The target was archaemetzincin from an unclassified Candidatus Bathyarchaeota.

Target sequence: MIVSVVPVGKVEESILKCVGEALSSAFPRTSYTILGEEVPIPRRAYNPFRRQYRAGLILTRILEVAEALGVDRALGVLDVDIYAPRMNFIFGEAQCPGRAALISLYRLRPEFYGFPRDMRLLKERAVKEAIHEIGHTLGLGHCSNPKCVMAFSLHIGMTDRKHPKFCEACRLEVEKRIREVP

Starting nanobody, numbered sequentially: QVQLQESGGGLVQAGGSLRLSCAASGRTSSIAAMGWFRQAPGKEREFVATILWSSDFAYYTDSVKGRFTISRDNAKNTVYLQMNSLKPDDTAVYYCAARRSTYGLPTDPEKYNYWGQGTQVTVSS

Predicted structure:
């Protein structure tokens, strides 16, 4: 499986590399690339009333990137605040199943919660959310084990408690689903 | 099943412009993406640009980025390659190609199911 890590807007390269390496480690027979140019955030995705971006409209653009590059998956990495319908915010979104996923660093940053900048914590959080969203692209749902990377995160505390690893059941499902990748 | 017909090639001076066209006919609903390749004498066929059939998203080889623009006209089932600031190194036979799947690198000629006959572009110094 080939995953393209796609900067959507300006994103620090060290985070892109960290995420890509973690994806190749978490998923069997998986390699990554990093797109060398940033993809502009679609202006039509911005909601000025919410001061947030509609994730679904960005996800459509990421699918086009995956198709144009010929990769099995594209993971968009953003640094703007995102939402989905009936949600106040989200950390990421994915097709389930599909070729496109995204994560946003905006609410993963310790600064958002009033804490000092911490790049190690930001990278740990980004890795967990990236693995989670790519898991959705393979067709995995949410896991009831709160330590599994596929556990749903309502808030950052749930992300911090889960591991960047699949539980045994989800790991077996990932192995099964990867054999089905074209 | 799908036939591709290129046009618009010719002789042009360095710094000049040409627009290539590729008209698709037949079972065009099977097309997922279109691309342009070129082959200079004594060289292998190389990727130039690709565009998704249903989107304005395009991807280019580095040597043509900023000079060439690929576009499509859905009503005419036609893809265009606008070539500006042409250089002698752009001299080649240009081939239109179409693919039924977007899986696999757009730079790989083996991923393309249909090919045009090619049109000659010659850039004089």
């Amino acid at each position: 499986m080939i995953v393209s890590v796609v900067p959507v807007g300006k994103v620090e390269e060290s985070i892109l590399k960290c995420v890509g390496e973690a994806l190749s480690s978490a998923f069997p027979r998986t390699s990554y690339t990093i797109l060398g140019e940033e993809v502009p955030i679609p202006r039509r995705a911005y909601n000025p009333f919410r001061r947030q971006y509609r994730a679904g409209l960005i996800l459509t653009r990421i699918l086009e990137v995956a198709e144009a590059l010929g990769v099995d998956r594209a993971l968009g990495v953003l640094d703007v605040d995102i939402y989905a319908p009936r949600m106040n915010f989200i950390f990421g979104e994915a097709q389930c199943p599909g070729r496109a996923a995204l994560i946003s660093l905006y609410r993963l940053r310790p600064e958002f919660y009033g804490f000092p900048r911490d790049m190690r914590l930001l990278k740990e959080r980004a890795v967990k959310e990236a693995i989670h969203e790519i898991g959705h692209t393979l067709g995995l749902g949410h896991c009831s084990n709160p330590k599994c990377v596929m556990a749903f995160s309502l808030h950052i505390g749930m992300t911090d408690r889960k591991h960047p690893k699949f539980c045994e059941a989800c790991r077996l499902e990932v192995e099964k689903r990867i054999r089905e990748v074209p | 099943q799908v036939q591709l017909q290129e046009s618009g090639g010719g002789l042009v001076q360095a710094g000049g412009s040409l627009r290539l066209s590729c008209a698709a006919s037949g079972r065009t609903s099977s097309i997922a993406a279109m691309g342009w390749f070129r082959q200079a004498p004594g060289k292998e066929r190389e990727f130039v640009a690709t565009i998704l059939w249903s989107s304005d998203f395009a991807y280019y080889t580095d040597s043509v980025k900023g000079r060439f623009t690929i576009s499509r006209d859905n009503a005419k089932n036609t893809v265009y390659l606008q070539m500006n600031s042409l250089k002698p190194d752009d001299t080649a036979v240009y081939y239109c190609a179409a693919r039924r799947s977007t899986y696999g690198l757009p730079t790989d000629p083996e991923k393309y199911n249909y090919w045009g006959q090619g049109t000659q572009v010659t850039v004089s110094s």

All structures and effects reported here were predicted by computation and evaluated at the interface, not measured.

The Y103Q mutant was predicted to be strongly detrimental. In the binder's CDR3, Y103 had rested against the target's loop residues R99 and P182, and with glutamine there no reliable complex was obtained. The smaller amide probably could not replace the broad surface of the ring.

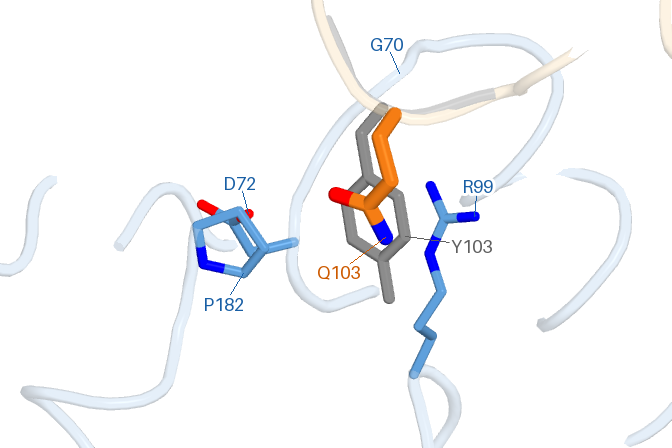
Y103Q near target G70, D72, R99 and P182, with the old side chain in gray, the new in orange and target residues in blue. Each close-up shows one of several predicted models, with close polar atoms joined by dashes; the text follows the consensus of the predictions, so the two can differ.

The G104I mutant was expected to bind more avidly than the starting design. The CDR3 glycine had formed a main-chain hydrogen bond with target G70, whereas isoleucine only grazed L69 and G70. However, the binder's own R99 gained hydrogen bonds to the backbone of target E67 and A68, near the end of a helix. The branched residue may have settled the loop in a shape that favored these bonds. This mutant became the working design.

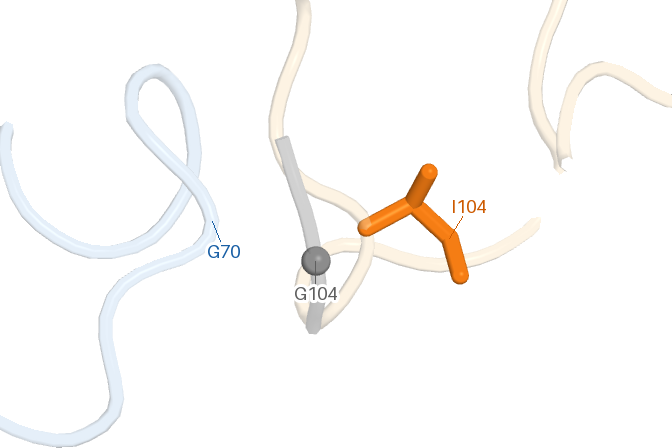
G104I beside target G70.

Applied together, L52V, T102P, Y103R and P106A yielded a far looser binder in the model, with no dependable pose. In CDR2, L52 had lain against target E64, E67 and A68, while in CDR3, T102 had hydrogen-bonded to target R99 and P106 had contacted L69. Proline lacks both threonine's hydroxyl and its backbone NH, a plausible cost, although no single mutation could be blamed.

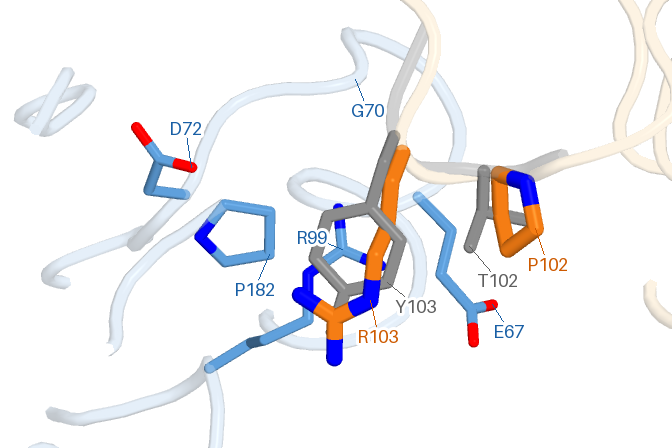
T102P and Y103R with target E67, G70, D72, R99 and P182.

The mutant carrying I31T and I104G was predicted to bind less tightly than the working design. Position 31, in CDR1, made no lasting target contact as either residue. Glycine recovered its bond to target G70, but binder R99 lost its hold on the E67 and A68 backbone, suggesting that the arginine's bonds were worth more.

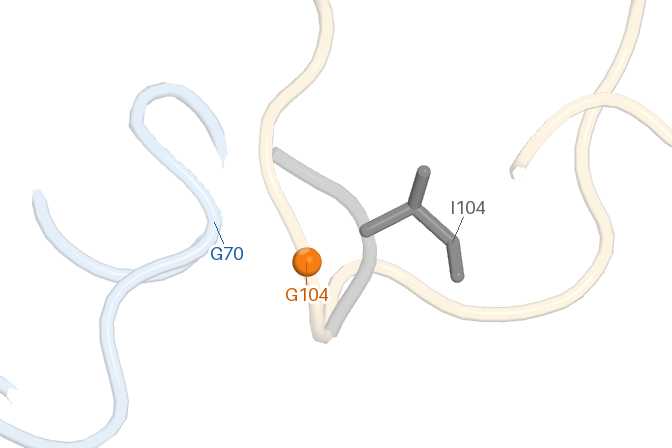
I104G beside target G70.

Within the binder, L52W, F57Y, Y59D and L105A sharply decreased the computed affinity and left the pose uncertain. In CDR2, F57 had covered target V65 and A68, and Y59 had covered L35 and L69; L105 in CDR3 had brushed L69 and G70. A carboxylate would suit those leucines poorly, and tryptophan may have crowded the helix.

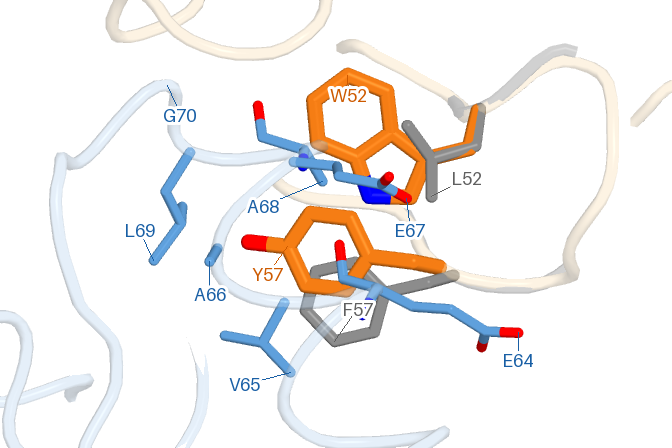
L52W and F57Y, overlaid on the earlier pose, with target E64 through G70.

For L52Y, R99L, T102S and P106I, the model expected binding to fall steeply, and no credible complex emerged. Leucine at binder position 99 could not donate arginine's hydrogen bonds to the target backbone, and serine lacked the methyl group that may have helped T102 sit against E67. The bulkier residues at 52 and 106 could also have contributed.

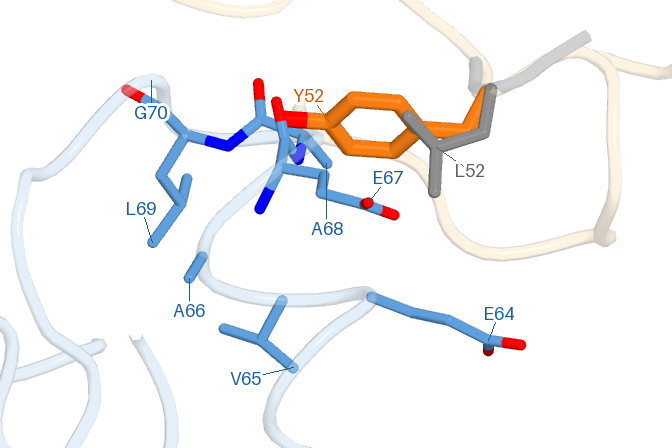
L52Y, overlaid on the earlier pose, with target E64 through G70.

The combination of T50W and L105W was judged highly detrimental to predicted binding. Binder T50, in CDR2, had only skimmed target A68, as L105 had skimmed L69 and G70. The mutant could not be placed with confidence, so these light contacts perhaps did not signify room for large indole rings.

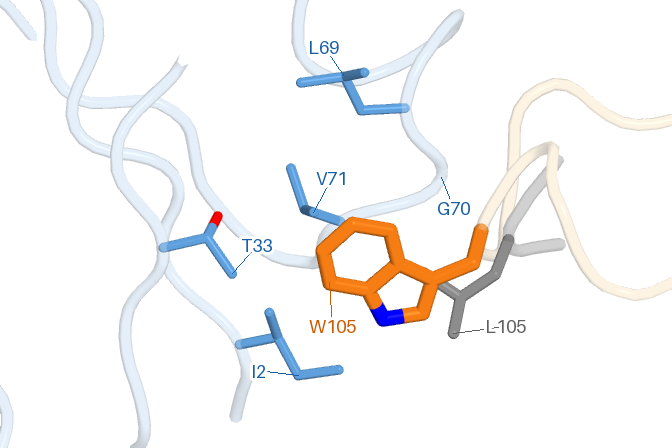
L105W, overlaid on the earlier pose, with target I2, T33, L69, G70 and V71.

The mutant with L52M and T102R was expected to bind much less avidly than the working design, and it lacked a trustworthy pose. Methionine kept position 52 hydrophobic but made it more flexible. Arginine replaced a compact hydrogen-bonding partner of target R99 with a long residue of like charge, a possible source of crowding and repulsion.

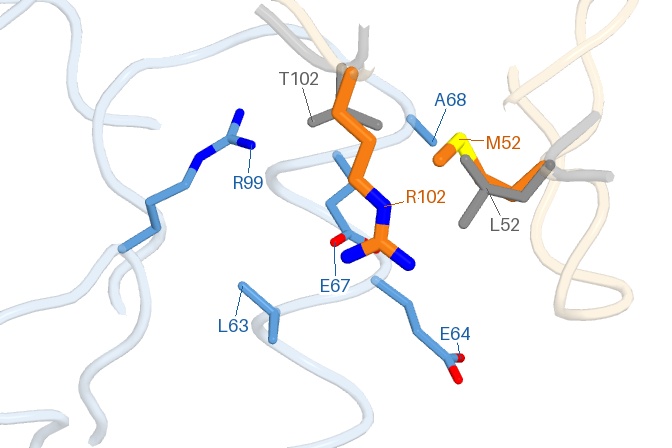
T102R and L52M, overlaid on the earlier pose, with target L63, E64, E67, A68 and R99.

T102D, applied to the working design, yielded a far looser predicted binder with no settled pose. Aspartate might have paired with target R99, but T102 had also lain against the acidic E67. A site flanked by opposite charges apparently suited a small, neutral, branched residue.

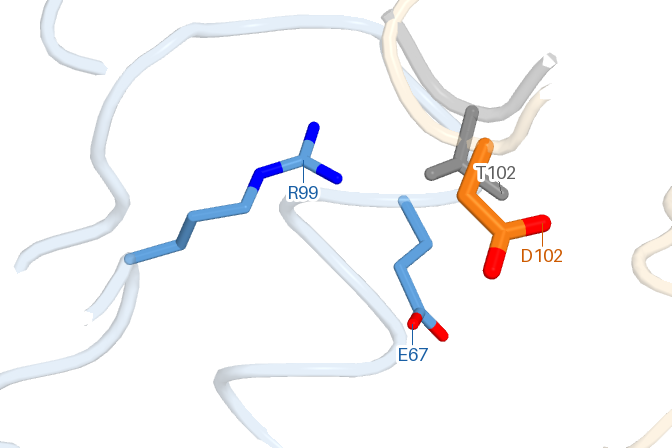
T102D, overlaid on the earlier pose, with target E67 and R99.

Taken together, L52V and Y59H were predicted to bind the target much less tightly, without a convincing complex. Valine shortened the reach toward target E64, E67 and A68, and histidine offered L35 and L69 a smaller, more polar ring. Either could have weakened the nonpolar packing of CDR2.

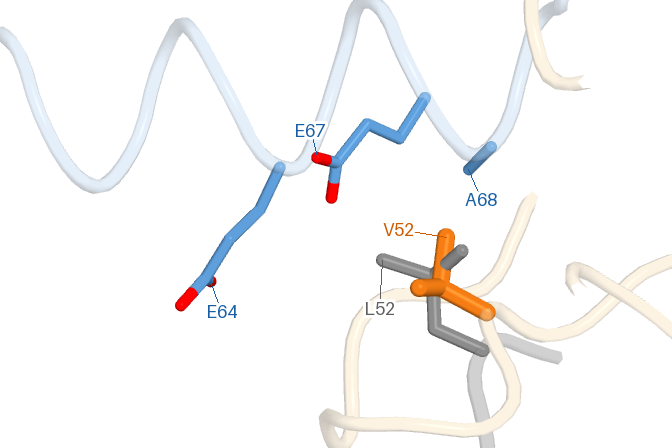
L52V with target E64, E67 and A68.

The mutations L52F, T102I, Y103L and P106D greatly decreased the modelled affinity, leaving no reliable pose. Isoleucine retained threonine's branching but removed its hydroxyl near target R99, and leucine shortened position 103. Aspartate also put a charge where proline had met the hydrophobic L69, so several explanations remained open.

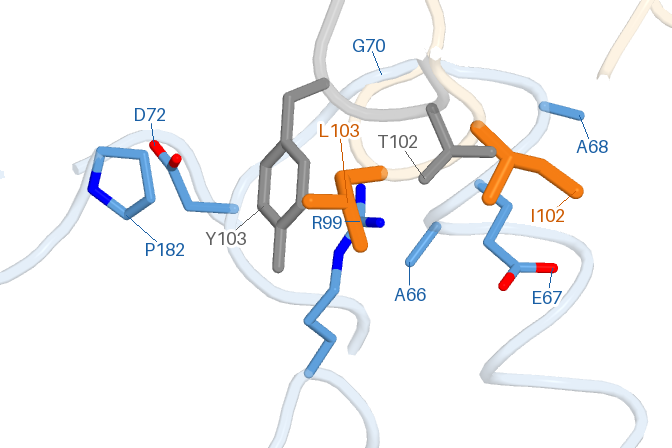
T102I and Y103L, overlaid on the earlier pose, with target A66, E67, A68, G70, D72, R99 and P182.

For S55T, Y59A, I104F and L105R, the model expected a large fall in binding and found no firm pose. In CDR2, S55 had hydrogen-bonded to target E64, which threonine could in principle still do. The loss of the Y59 ring, and the added bulk and charge beside target L69 and G70, seemed likelier causes.

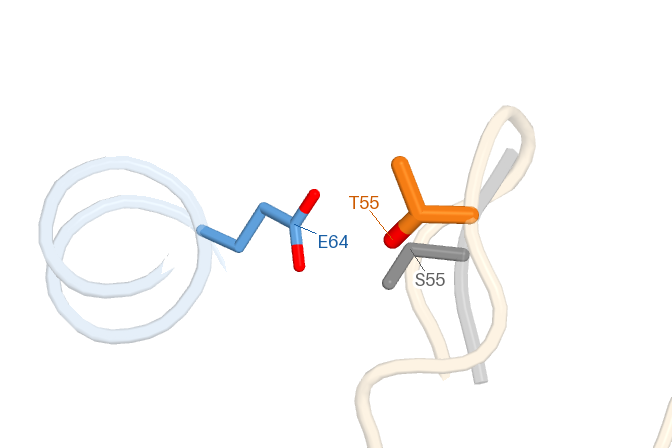
S55T beside target E64.

The set L52I, S55D, F57R and Y59H was likewise predicted to be severely detrimental, with the complex unresolved. Aspartate brought a negative charge toward target E64 in place of a hydrogen-bond donor. Arginine and histidine probably also made poorer covers for target V65, A68, L35 and L69 than the original aromatic pair.

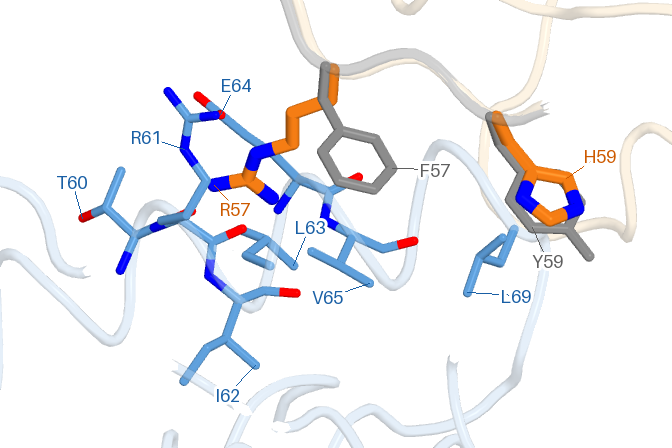
F57R and Y59H, overlaid on the earlier pose, with target T60 through V65 and L69.

The mutant with Y103R and L105M was expected to bind more avidly than the working design. R103 kept the packing against target R99 and P182 despite the like charge of R99, perhaps because its length and flat guanidinium supplied a surface that glutamine could not. M105 touched L69 and G70 as lightly as leucine had. Elsewhere, binder F57 gained contact with target R61, and binder P106 with A68. Neither mutation could be credited alone, and both were carried forward.

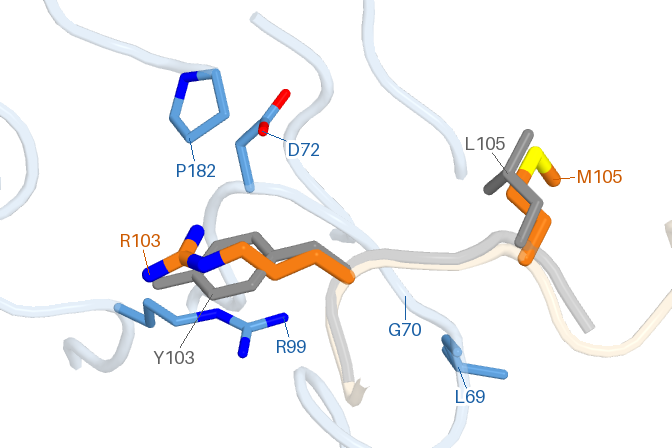
Y103R and L105M with target L69, G70, D72, R99 and P182.

Applied to this binder, A32K and I104G yielded much looser predicted binding. Position 32, in CDR1, formed no persistent contact before or after. Glycine again bonded to target G70, but target A68 lost its hydrogen bond from binder R99 and its packing with P106, while binder R103 approached the like-charged target R73. This again suggested that isoleucine mattered by positioning its neighbors.

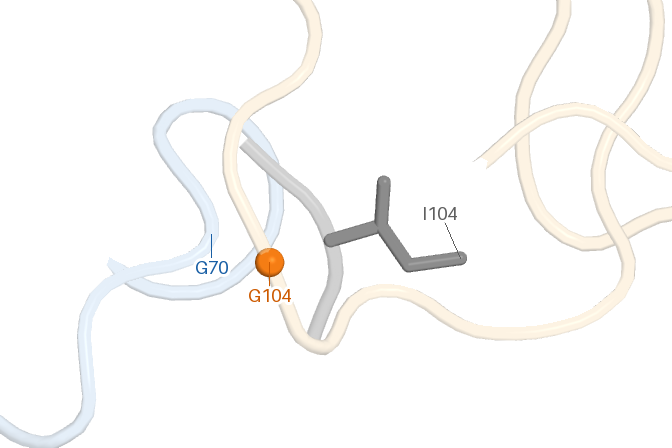
I104G next to target G70.

Taken together, I31T, A32K, M105L and P106A were predicted to bind more tightly than the working design. The restored L105 now rested on I2, in a target strand. A106 gave up proline's contact with target A68 but kept L69 and formed a main-chain hydrogen bond with it, plausibly through the NH that proline lacks. The CDR1 residues still made no lasting contact, and their contribution was unclear. All four mutations entered the working design.

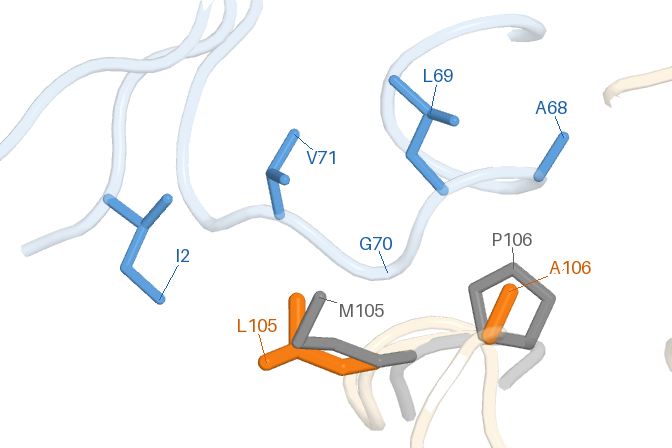
P106A and M105L with target I2, A68, L69, G70 and V71.

Within the binder, R100E did not appreciably alter the computed affinity. Neither residue at this CDR3 position engaged the target steadily, consistent with the tolerance of a charge reversal. The mutation was not retained.

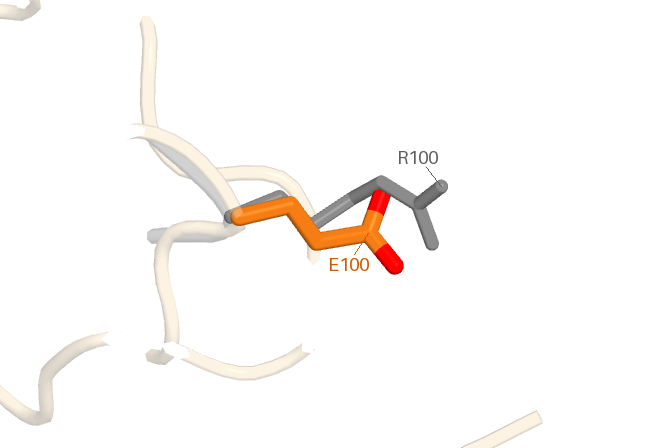
R100E, with no target residue close enough to be drawn.

For R100E with N113D, the model expected binding to fall sharply and gave no dependable pose. Because R100E alone had been neutral, the loss pointed to N113D or to the pairing. N113, also in CDR3, had no stable target contact, so the contacts did not explain the result.

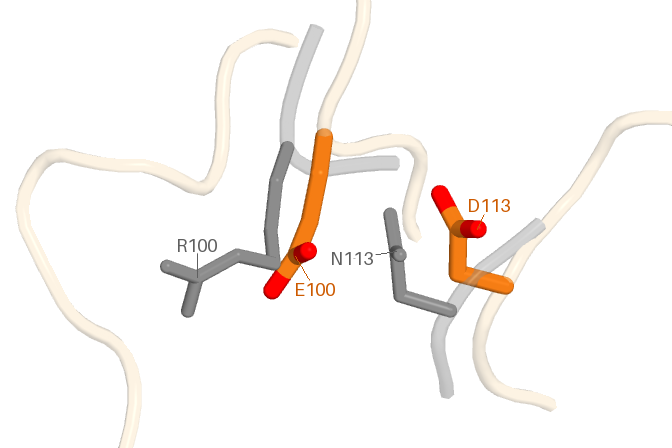
R100E and N113D, with no target residue within drawing range.

The best design overall carried I31T, A32K, Y103R, G104I and P106A. It had a confidently modelled interface and was predicted to bind far better than the starting nanobody.

Final sequence: QVQLQESGGGLVQAGGSLRLSCAASGRTSSTKAMGWFRQAPGKEREFVATILWSSDFAYYTDSVKGRFTISRDNAKNTVYLQMNSLKPDDTAVYYCAARRSTRILATDPEKYNYWGQGTQVTVSS

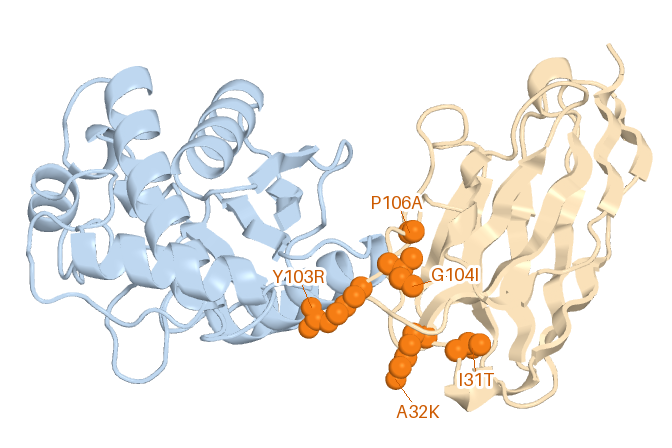
The final complex, with the target in pale blue, the binder in pale orange and side chains differing from the start as orange spheres.

The predictions favored a binder that covered the target helix from R61 to L69 with nonpolar side chains and hydrogen-bonded to the backbone at its end. In CDR2, this meant leucine at 52 and aromatic residues at 57 and 59, with the neutral S55 bonding to target R61 and E64, and D56 forming a salt bridge with R61. These positions were changed only in combination, if at all, so their individual requirements remained uncertain.

In CDR3, the predictions favored arginine at 99 for the backbone of target E67 and A68, threonine at 102, and a large side chain at 103, tyrosine or arginine, against target R99. Isoleucine at 104 appeared to act indirectly, while leucine at 105 reached target I2 and alanine at 106 bonded to L69. The models disfavored aspartate at 102, glutamine at 103 and a return to glycine at 104. Less certainly, they disfavored tryptophan at 50 and 105, charges against the hydrophobic patch, and acidic residues at both 100 and 113.